Mutating a minibinder against a DUF4279 protein

The target is a DUF4279 domain-containing protein from Bacteroidota, possibly just one domain of it: MIEIDTHKVSLKFFDFDCLPDELTKELGLEPTRTALKGQEYYIGPENKRVKKTWKWNFWEHQITIVKKDFWIGNQIDDYIDQVIKPRQENIKNITSKCQSEFSIVQYLYDGCNPGLHFKSNRLKIIADIGAEIDIDIYVLGSEQIENKKRKNNEPQHNVYQTLLRSGLGIHAARC

The starting binder has 64 residues: MIEEYVFPLTTSRGKKYYVIIEIDEDADEDSPLDIRYRDEDGEVDLDQREEIKIDDLLNFLWEQ

Folding the sequences together gives this model.
């Protein structure tokens, strides 16, 4: 398995009282994940699962960017311009009734972190819809994989369980 | 045998948690894994916004 930097850009709504399908209809935007308060879900590896329950109604539209040579700034700009801006009055109406978040999550393996940049016109769009901007950056890595300089399938197959079992931090030094 | 893993995590909101993962190697497949959270004041229930961030991170790591 090749560890590749992964970026996620999303619009999220939490703790609304209507059905998630009502938000879908108001926005004209198909979500990538929804949930009802009380709905059960699972996390964990296939043979070791934890059952959890959603505490709020939830609606999310998310894109995932999984390419090292991609210029993430363009993708974020396009999301704002093509997904958020055309819907900004409807999102503003939804945000008046619940919690809203424009989210960027980065899972980074290579140690060189791309910068994030927002022109003021796009910051104004996010502010005007009443959404918070939320950025989570996780610098991930396996010392065994990086130090060997060549693929070793056995350490790569166990990296996730090794990190979990050892309690090693999921934060690594940036380049 | 019950194994326990603890690691710190700081979210975008600047709050530090200790994520506690327990694996019961002898348990049935239905419940071999448990996840709990602590902050500096003790064991806590997370706000859903925080919990989903940790859930998504853990699933990302487990799916890789």

The site combines an aromatic patch around target Trp54 and Trp56, an acidic group including Glu101, Asp134 and Asp136, a stretch from Tyr41 to Lys52, and a hydrophobic surface near Tyr107, Leu140 and Leu163. The binder meets it with a helix, several strands and their loops. All structures and binding changes here are computed predictions, not experimental observations. Mutations always refer to the binder, and each mutant is made from and compared with the template, the best design so far.

1. Gln48Phe/Phe60Tyr is predicted to strengthen binding. Both positions lie in the helix. Phe48 gives up glutamine's hydrogen bond to the backbone of target Lys55 but lays a ring against the same Trp54, Lys55 and Trp56. Tyr60 still touches target Thr6, Tyr107 and Tyr109, loses Leu140, and gains a hydrogen bond to Tyr109. Either change could be responsible, and this mutant becomes the template.

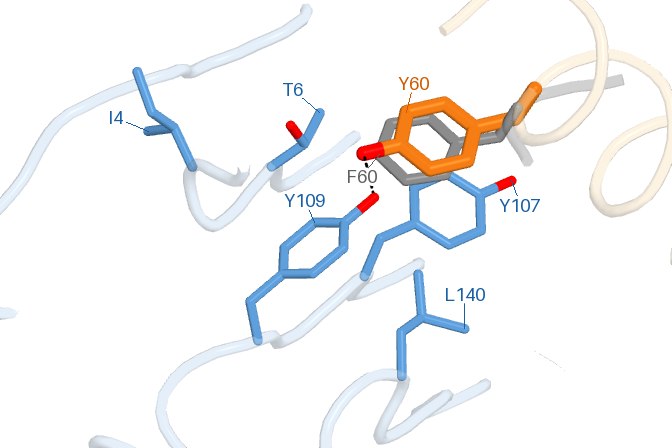
Phe60Tyr near target Thr6, Tyr107 and Tyr109, with the old side chain gray, the new one orange and target residues blue. Here and below, any dashes link polar atoms that lie close in one sampled model; only those that persist from model to model count as bonds in the text.

2. Ala27Lys/Ile35Gln/Phe48Ile weakens predicted binding. Loop position 27 makes no lasting contact either way. On the third strand, polar Gln35 only grazes target Ile43, where isoleucine packed, while Ile48 keeps the two target tryptophans but loses Lys55. The binder shifts, and reduced hydrophobic packing is a plausible cause.

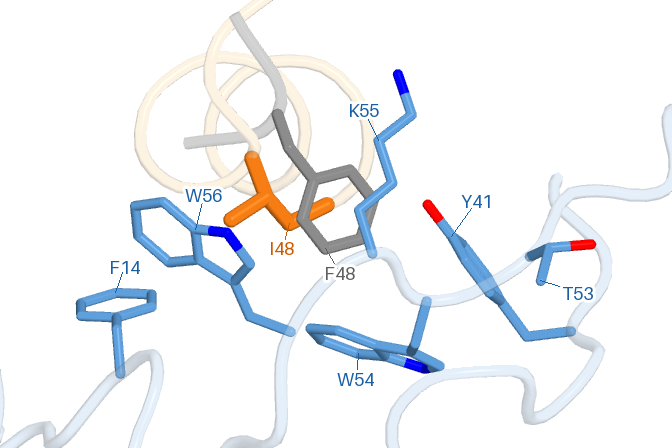
Phe48Ile beside target Trp54, Lys55 and Trp56.

3. With Asp28Val/Phe48Trp, binding is expected to weaken. Loop position 28 stays off the target, and the larger Trp48 adds target Phe14 and Phe58 to its partners. Elsewhere, binder Arg49 loses a salt bridge to target Glu132. Extra contacts evidently do not guarantee a gain.

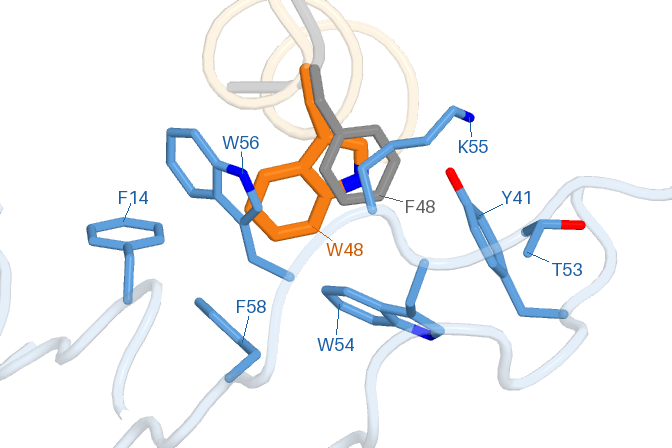
Phe48Trp among target Phe14, Trp54, Trp56 and Phe58.

4. Ile21Leu/Tyr37Arg is predicted to weaken binding greatly. On the second strand, Leu21 loses isoleucine's contact with target Leu163. On the third, Arg37 puts a positive charge near target Lys52, which tyrosine only brushed. Repulsion and lost packing may both contribute, and the binder changes position.

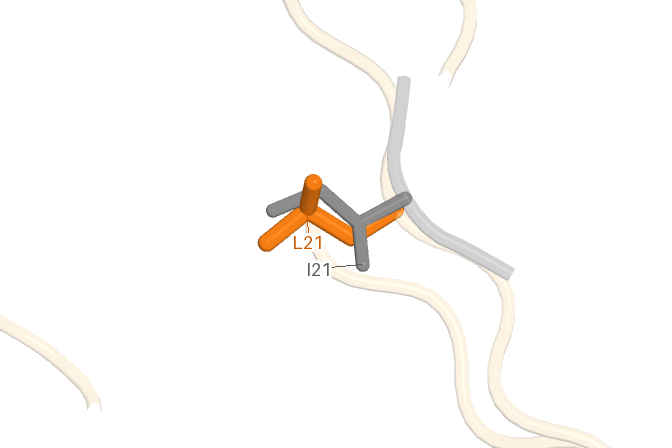
Ile21Leu, with the old binder laid onto the new pose and no target residue close enough to draw.

5. Glu3Thr/Pro32Gly/Asn59Gln strengthens binding in the prediction. Position 3, on the first strand, has no steady contact. In the helix, Gln59 hydrogen-bonds to the backbone of target Gly44, whereas the template's asparagine rested on Ile43. Gly32 itself hardly meets the target, but neighboring Ser31 gains a backbone hydrogen bond with target Arg49, and binder Leu33 now packs against that arginine. Glycine may let the loop settle, although its share cannot be separated. All three mutations enter the template.

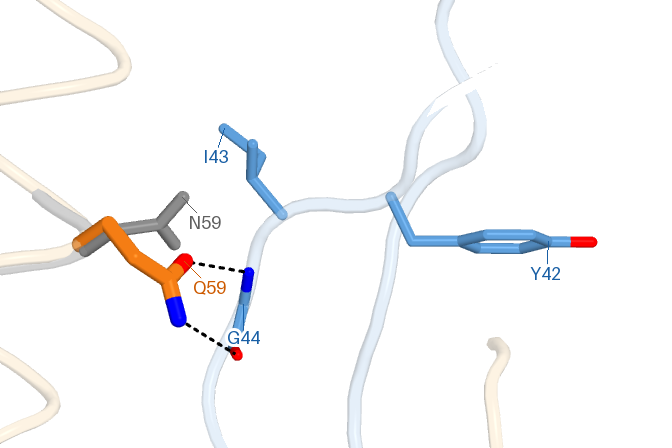
Asn59Gln beside target Tyr42, Ile43 and Gly44.

6. Leu9Val/Glu29Pro leaves predicted binding about the same. The shorter Val9, on the first strand, largely withdraws from target Tyr138. In the loop, Pro29 packs on target Asn47, which glutamate only skimmed, and takes over Ser31's backbone bond with target Arg49. Gains and losses may cancel, and the template stays.

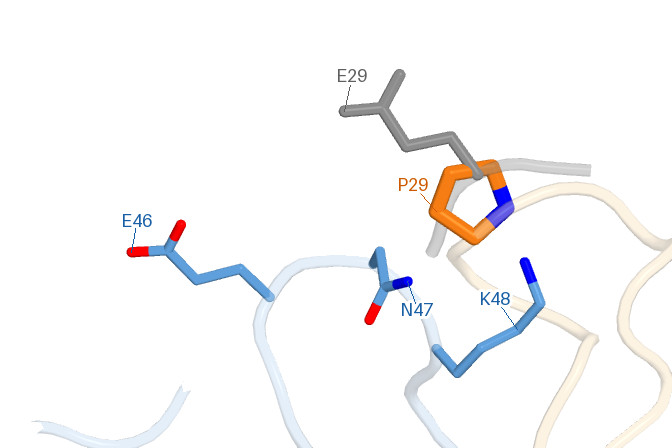
Glu29Pro near target Glu46, Asn47 and Lys48.

7. Ser31Asp/Arg49Lys has little effect on computed binding. Asp31 loses the loop's backbone bond with target Arg49. In the helix, Lys49 preserves arginine's contacts with target Phe14, Trp56 and Gln99 and adds a salt bridge to Glu101, but binder Lys53 loses its own bridge to that glutamate. The pose shifts with no net benefit.

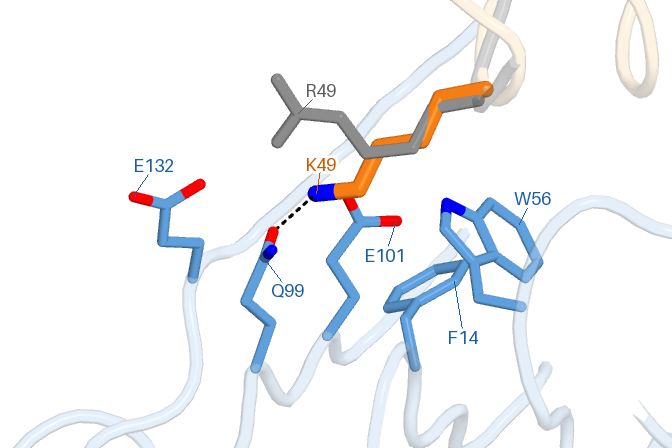
Arg49Lys near target Phe14, Trp56, Gln99 and Glu101.

8. For Phe7Trp/Lys53Ser, the prediction is much weaker binding. The binder can no longer be placed reliably, so its new contacts are unknown. In the template, strand residue Phe7 packs on target Val159 and Leu163, and helix residue Lys53 forms salt bridges with Glu101, Asp134 and Asp136. Short, neutral serine cannot make such bridges, and tryptophan may also be too bulky.

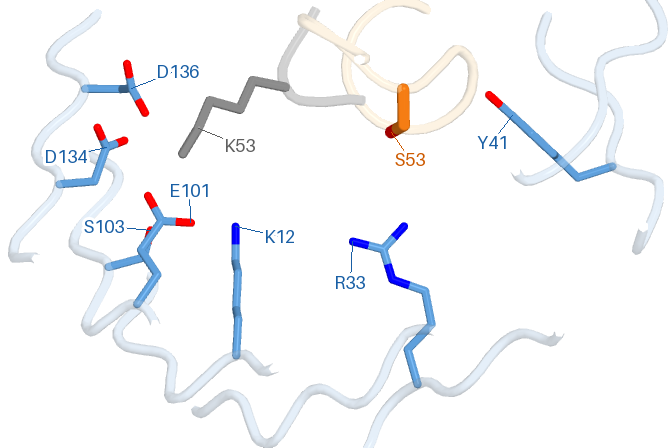
Lys53Ser, laid onto the template's pose, near target Glu101, Asp134 and Asp136.

9. Val6Ile/Glu29Pro/Ile52Val is predicted to make no real difference. Strand position 6 stays out of contact, and Pro29 again engages target Asn47 and the Arg49 backbone. In the helix, Val52 reaches target Trp54 as isoleucine did, suggesting that either branched side chain is adequate.

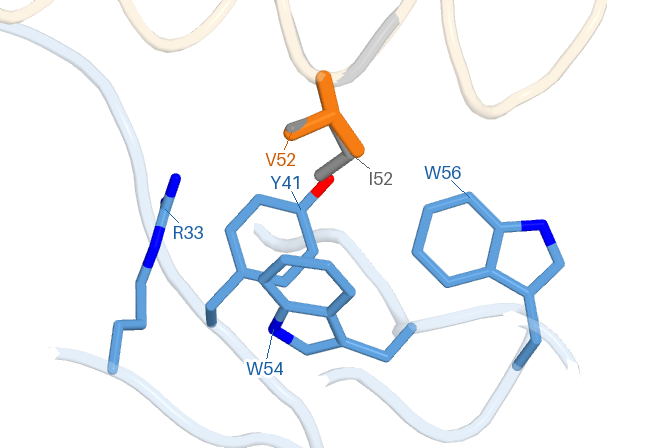
Ile52Val beside target Tyr41, Trp54 and Trp56.

10. Ser31Asp/Arg49Lys/Ile52Val keeps expected binding roughly level. Lys49 again takes target Glu101 from binder Lys53, and Val52 holds on to target Trp54. The binder shifts, and the backbone bond with target Arg49 passes from position 31 to Glu29. These changes seem to exchange equivalent interactions.

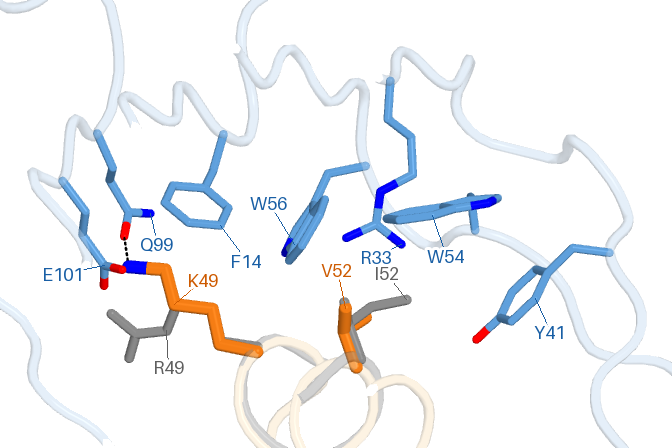
Arg49Lys and Ile52Val near target Phe14, Trp54, Trp56 and Glu101.

11. Glu51Asp/Gln59Phe sharply weakens predicted binding. Helix residue Asp51 retains the salt bridge to target Lys52. Phe59 lies against target Tyr42 and Ile43, but its ring cannot hydrogen-bond to Gly44. Binder Ser31 also loses its backbone bond, and Lys53 its bridge to target Glu101. Position 59 is the likelier culprit, though it is not tested alone.

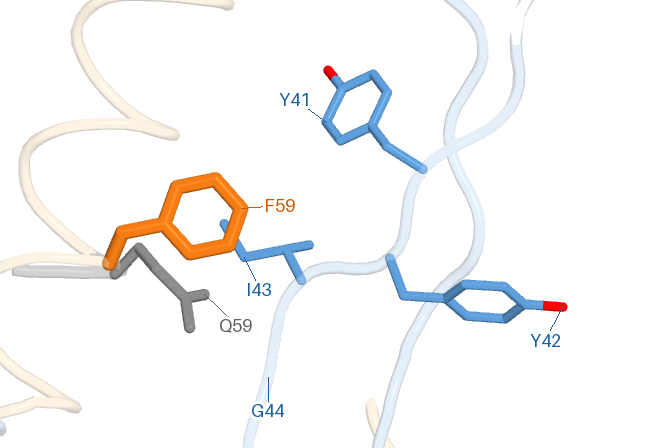
Gln59Phe beside target Tyr42, Ile43 and Gly44.

12. Binding is predicted to weaken with Tyr5Leu/Phe48Tyr/Leu61Met. On the first strand, Leu5 touches target Val159 instead of Thr162 and Ser166. Tyr48 keeps phenylalanine's partners and adds a hydrogen bond to the target Lys55 backbone. Near the helix end, Met61 retains target Leu140 but trades Tyr160 and Leu163 for Ser166 and Leu168. Poorer hydrophobic packing may outweigh the new bond.

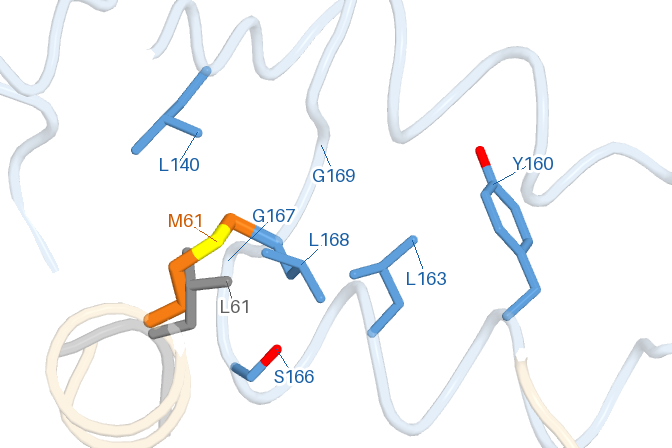
Leu61Met among target Leu140, Tyr160, Leu163, Ser166 and Leu168.

13. Phe7Leu/Gln59Lys/Trp62Tyr is computed to weaken binding. Leu7 loses most of phenylalanine's packing on the target helix. Lys59 gives up the bond to target Gly44 and brings its positive charge near target Arg33. Helix residue Tyr62 preserves tryptophan's contacts with target Ile43, Gly44 and Pro45 and adds Val159, so the other two mutations look more suspect.

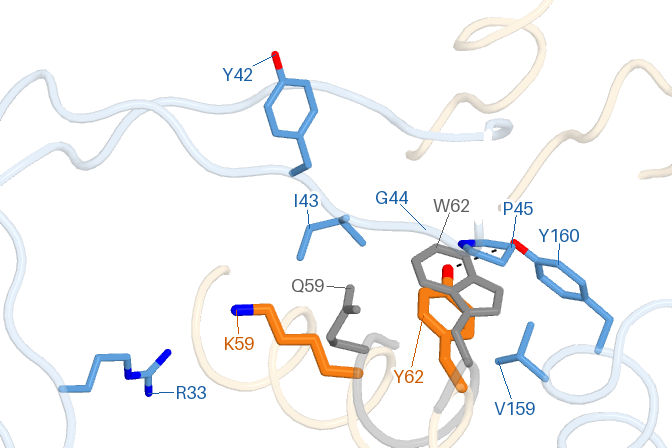
Trp62Tyr and Gln59Lys near target Arg33, Ile43, Gly44 and Pro45.

14. Tyr5His/Leu33Tyr/Leu61Phe also weakens modelled binding. His5 leaves target Thr162 and Ser166 for Tyr160. On the third strand, Tyr33 adds target Gly44 and Pro45 to leucine's partners, Lys48, Arg49 and Val50, but binder Ile35 loses target Ile43. Phe61 keeps target Leu140 and swaps Tyr160 and Leu163 for Thr162. The larger rings may disturb nearby packing.

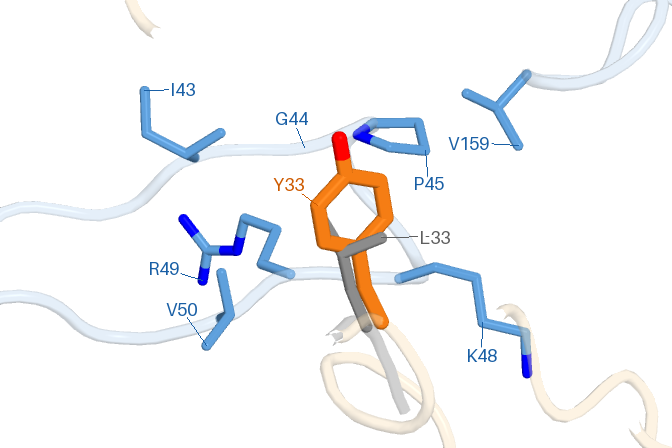
Leu33Tyr near target Gly44, Pro45, Lys48 and Val50.

15. A large loss in binding is predicted for Ser12Trp/Leu33Trp/Asp55Val. Loop residue Trp12 loses serine's hydrogen bond to target Asp134. Helix residue Val55 touches only target Ile43, forfeiting aspartate's hydrogen bond to Tyr41 and salt bridge to Lys52. Trp33 gains target Gly44, Pro45 and a hydrogen bond to the Lys48 backbone, but loses Arg49. The binder moves, and the missing polar interactions probably matter.

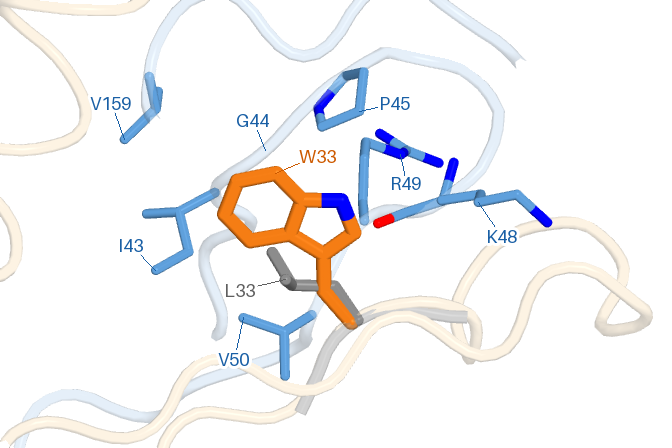
Leu33Trp near target Gly44, Pro45, Lys48 and Val50.

16. Tyr60Arg/Gln64His barely changes predicted binding. Arg60 packs on target Thr6 and Tyr107 and hydrogen-bonds to Thr6 and Tyr109, apparently doing tyrosine's job without a ring. Terminal His64 loses only glancing contacts. The pose shifts, and the template is retained.

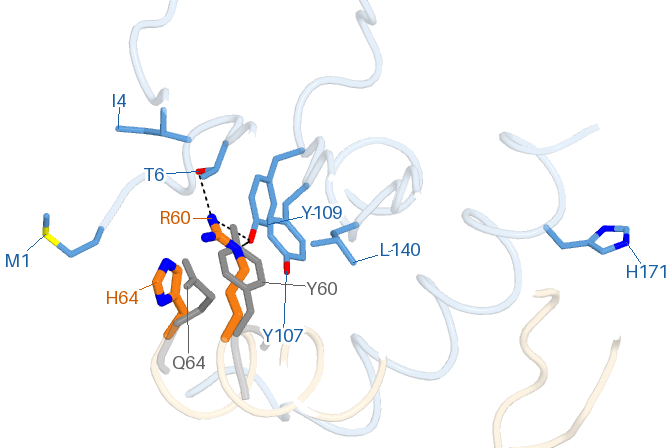
Tyr60Arg and Gln64His near target Met1, Thr6, Tyr107 and Tyr109.

17. Phe7Tyr/Leu33His/Gln59Met is expected to weaken binding. As the binder shifts, Tyr7 leaves target Val159 and Leu163. His33 keeps leucine's partners and hydrogen-bonds to the target Arg49 backbone, while binder Ser31 loses its bond there. Met59 rests on target Ile43 without bonding to Gly44. The losses at positions 7 and 59 offer a possible explanation.

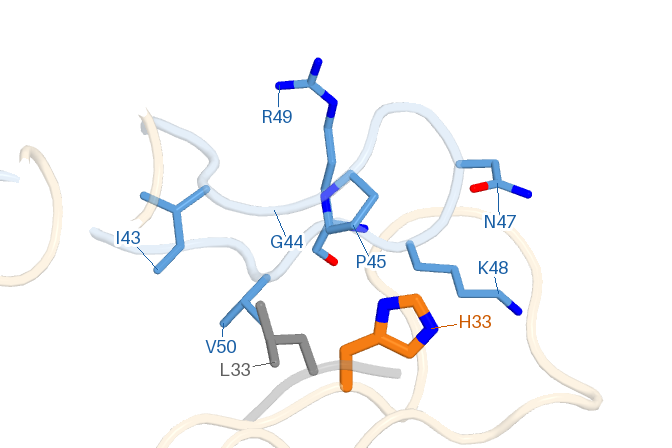
Leu33His beside target Lys48, Arg49 and Val50.

18. With Gly32Val/Glu51Phe/Glu63Asn, predicted binding weakens severely. Val32 gains packing on target Pro45 and Val50, but the pose changes: binder Ile23 and Leu33 lose target Lys48, and Ser31 loses its backbone bond. Phe51 exchanges the salt bridge to target Lys52 for contacts with Tyr41, Trp54 and Trp56. Helix position 63 makes no steady contact. Added hydrophobic surface seems a poor substitute for the lost interactions.

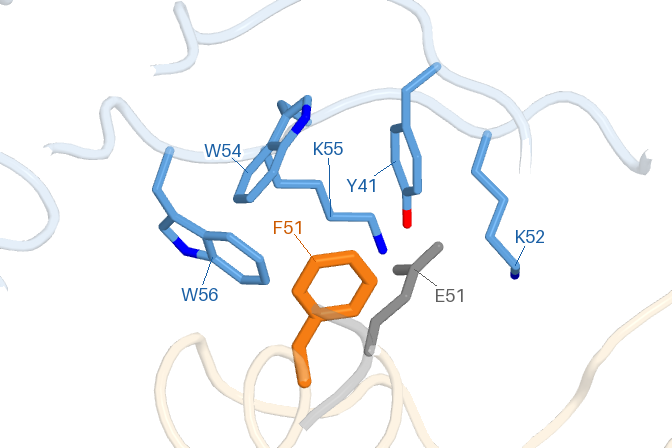
Glu51Phe among target Tyr41, Lys52, Trp54 and Trp56.

19. Ser12Lys/Tyr37Asp/Phe48Glu is predicted to make binding far weaker. Lys12 replaces serine's hydrogen bond with salt bridges to target Asp134 and Asp136, but neighboring Arg13 loses target Glu132. Asp37 drops tyrosine's hydrogen bond to target Lys52, despite its complementary charge. Glu48 loses target Trp54 and probably suits the aromatic patch poorly. The binder again shifts.

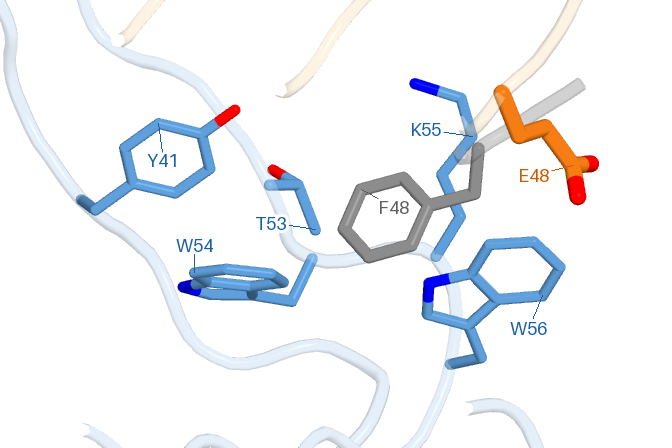
Phe48Glu beside target Trp54, Lys55 and Trp56.

The best design is mutant 5, which carries Glu3Thr/Pro32Gly/Gln48Phe/Asn59Gln/Phe60Tyr and is predicted to bind far more strongly than the start, with a confidently modelled interface: MITEYVFPLTTSRGKKYYVIIEIDEDADEDSGLDIRYRDEDGEVDLDFREEIKIDDLLQYLWEQ

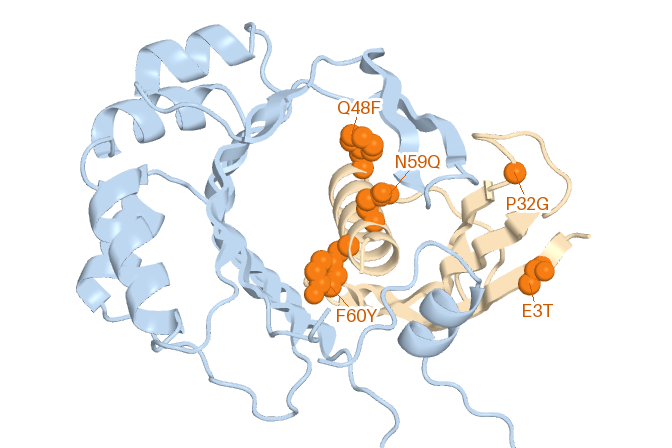
The final complex, with the target pale blue, the binder pale orange and side chains that differ from the start as orange spheres.

Because mutations come in groups, preferences at single positions remain inferences. The predictions favor a binder helix with Phe48 against target Trp54 and Trp56, Leu61 against Leu140, Tyr160 and Leu163, and a hydrogen-bonding tyrosine or arginine at 60 facing Tyr109. Its charges should complement the target: Lys53 for the acidic group, Glu51 and Asp55 for Lys52, and Asp56 for Arg33. Gln59 supplies the bond to the target Gly44 backbone.

Outside the helix, they favor Phe7 against target Val159 and Leu163, Leu33 and Ile35 along Ile43 and Val50, Tyr37 bonding to Lys52, and Ser12 and Arg13 at the acidic group. Glycine at 32 accompanies useful backbone pairing. Lysine at binder position 49, valine at 52 and proline at 29 appear tolerated. The predictions argue against positive charges near target Lys52 or Arg33, replacing well-paired polar residues with hydrophobic ones, and enlarging side chains merely to touch more of the target.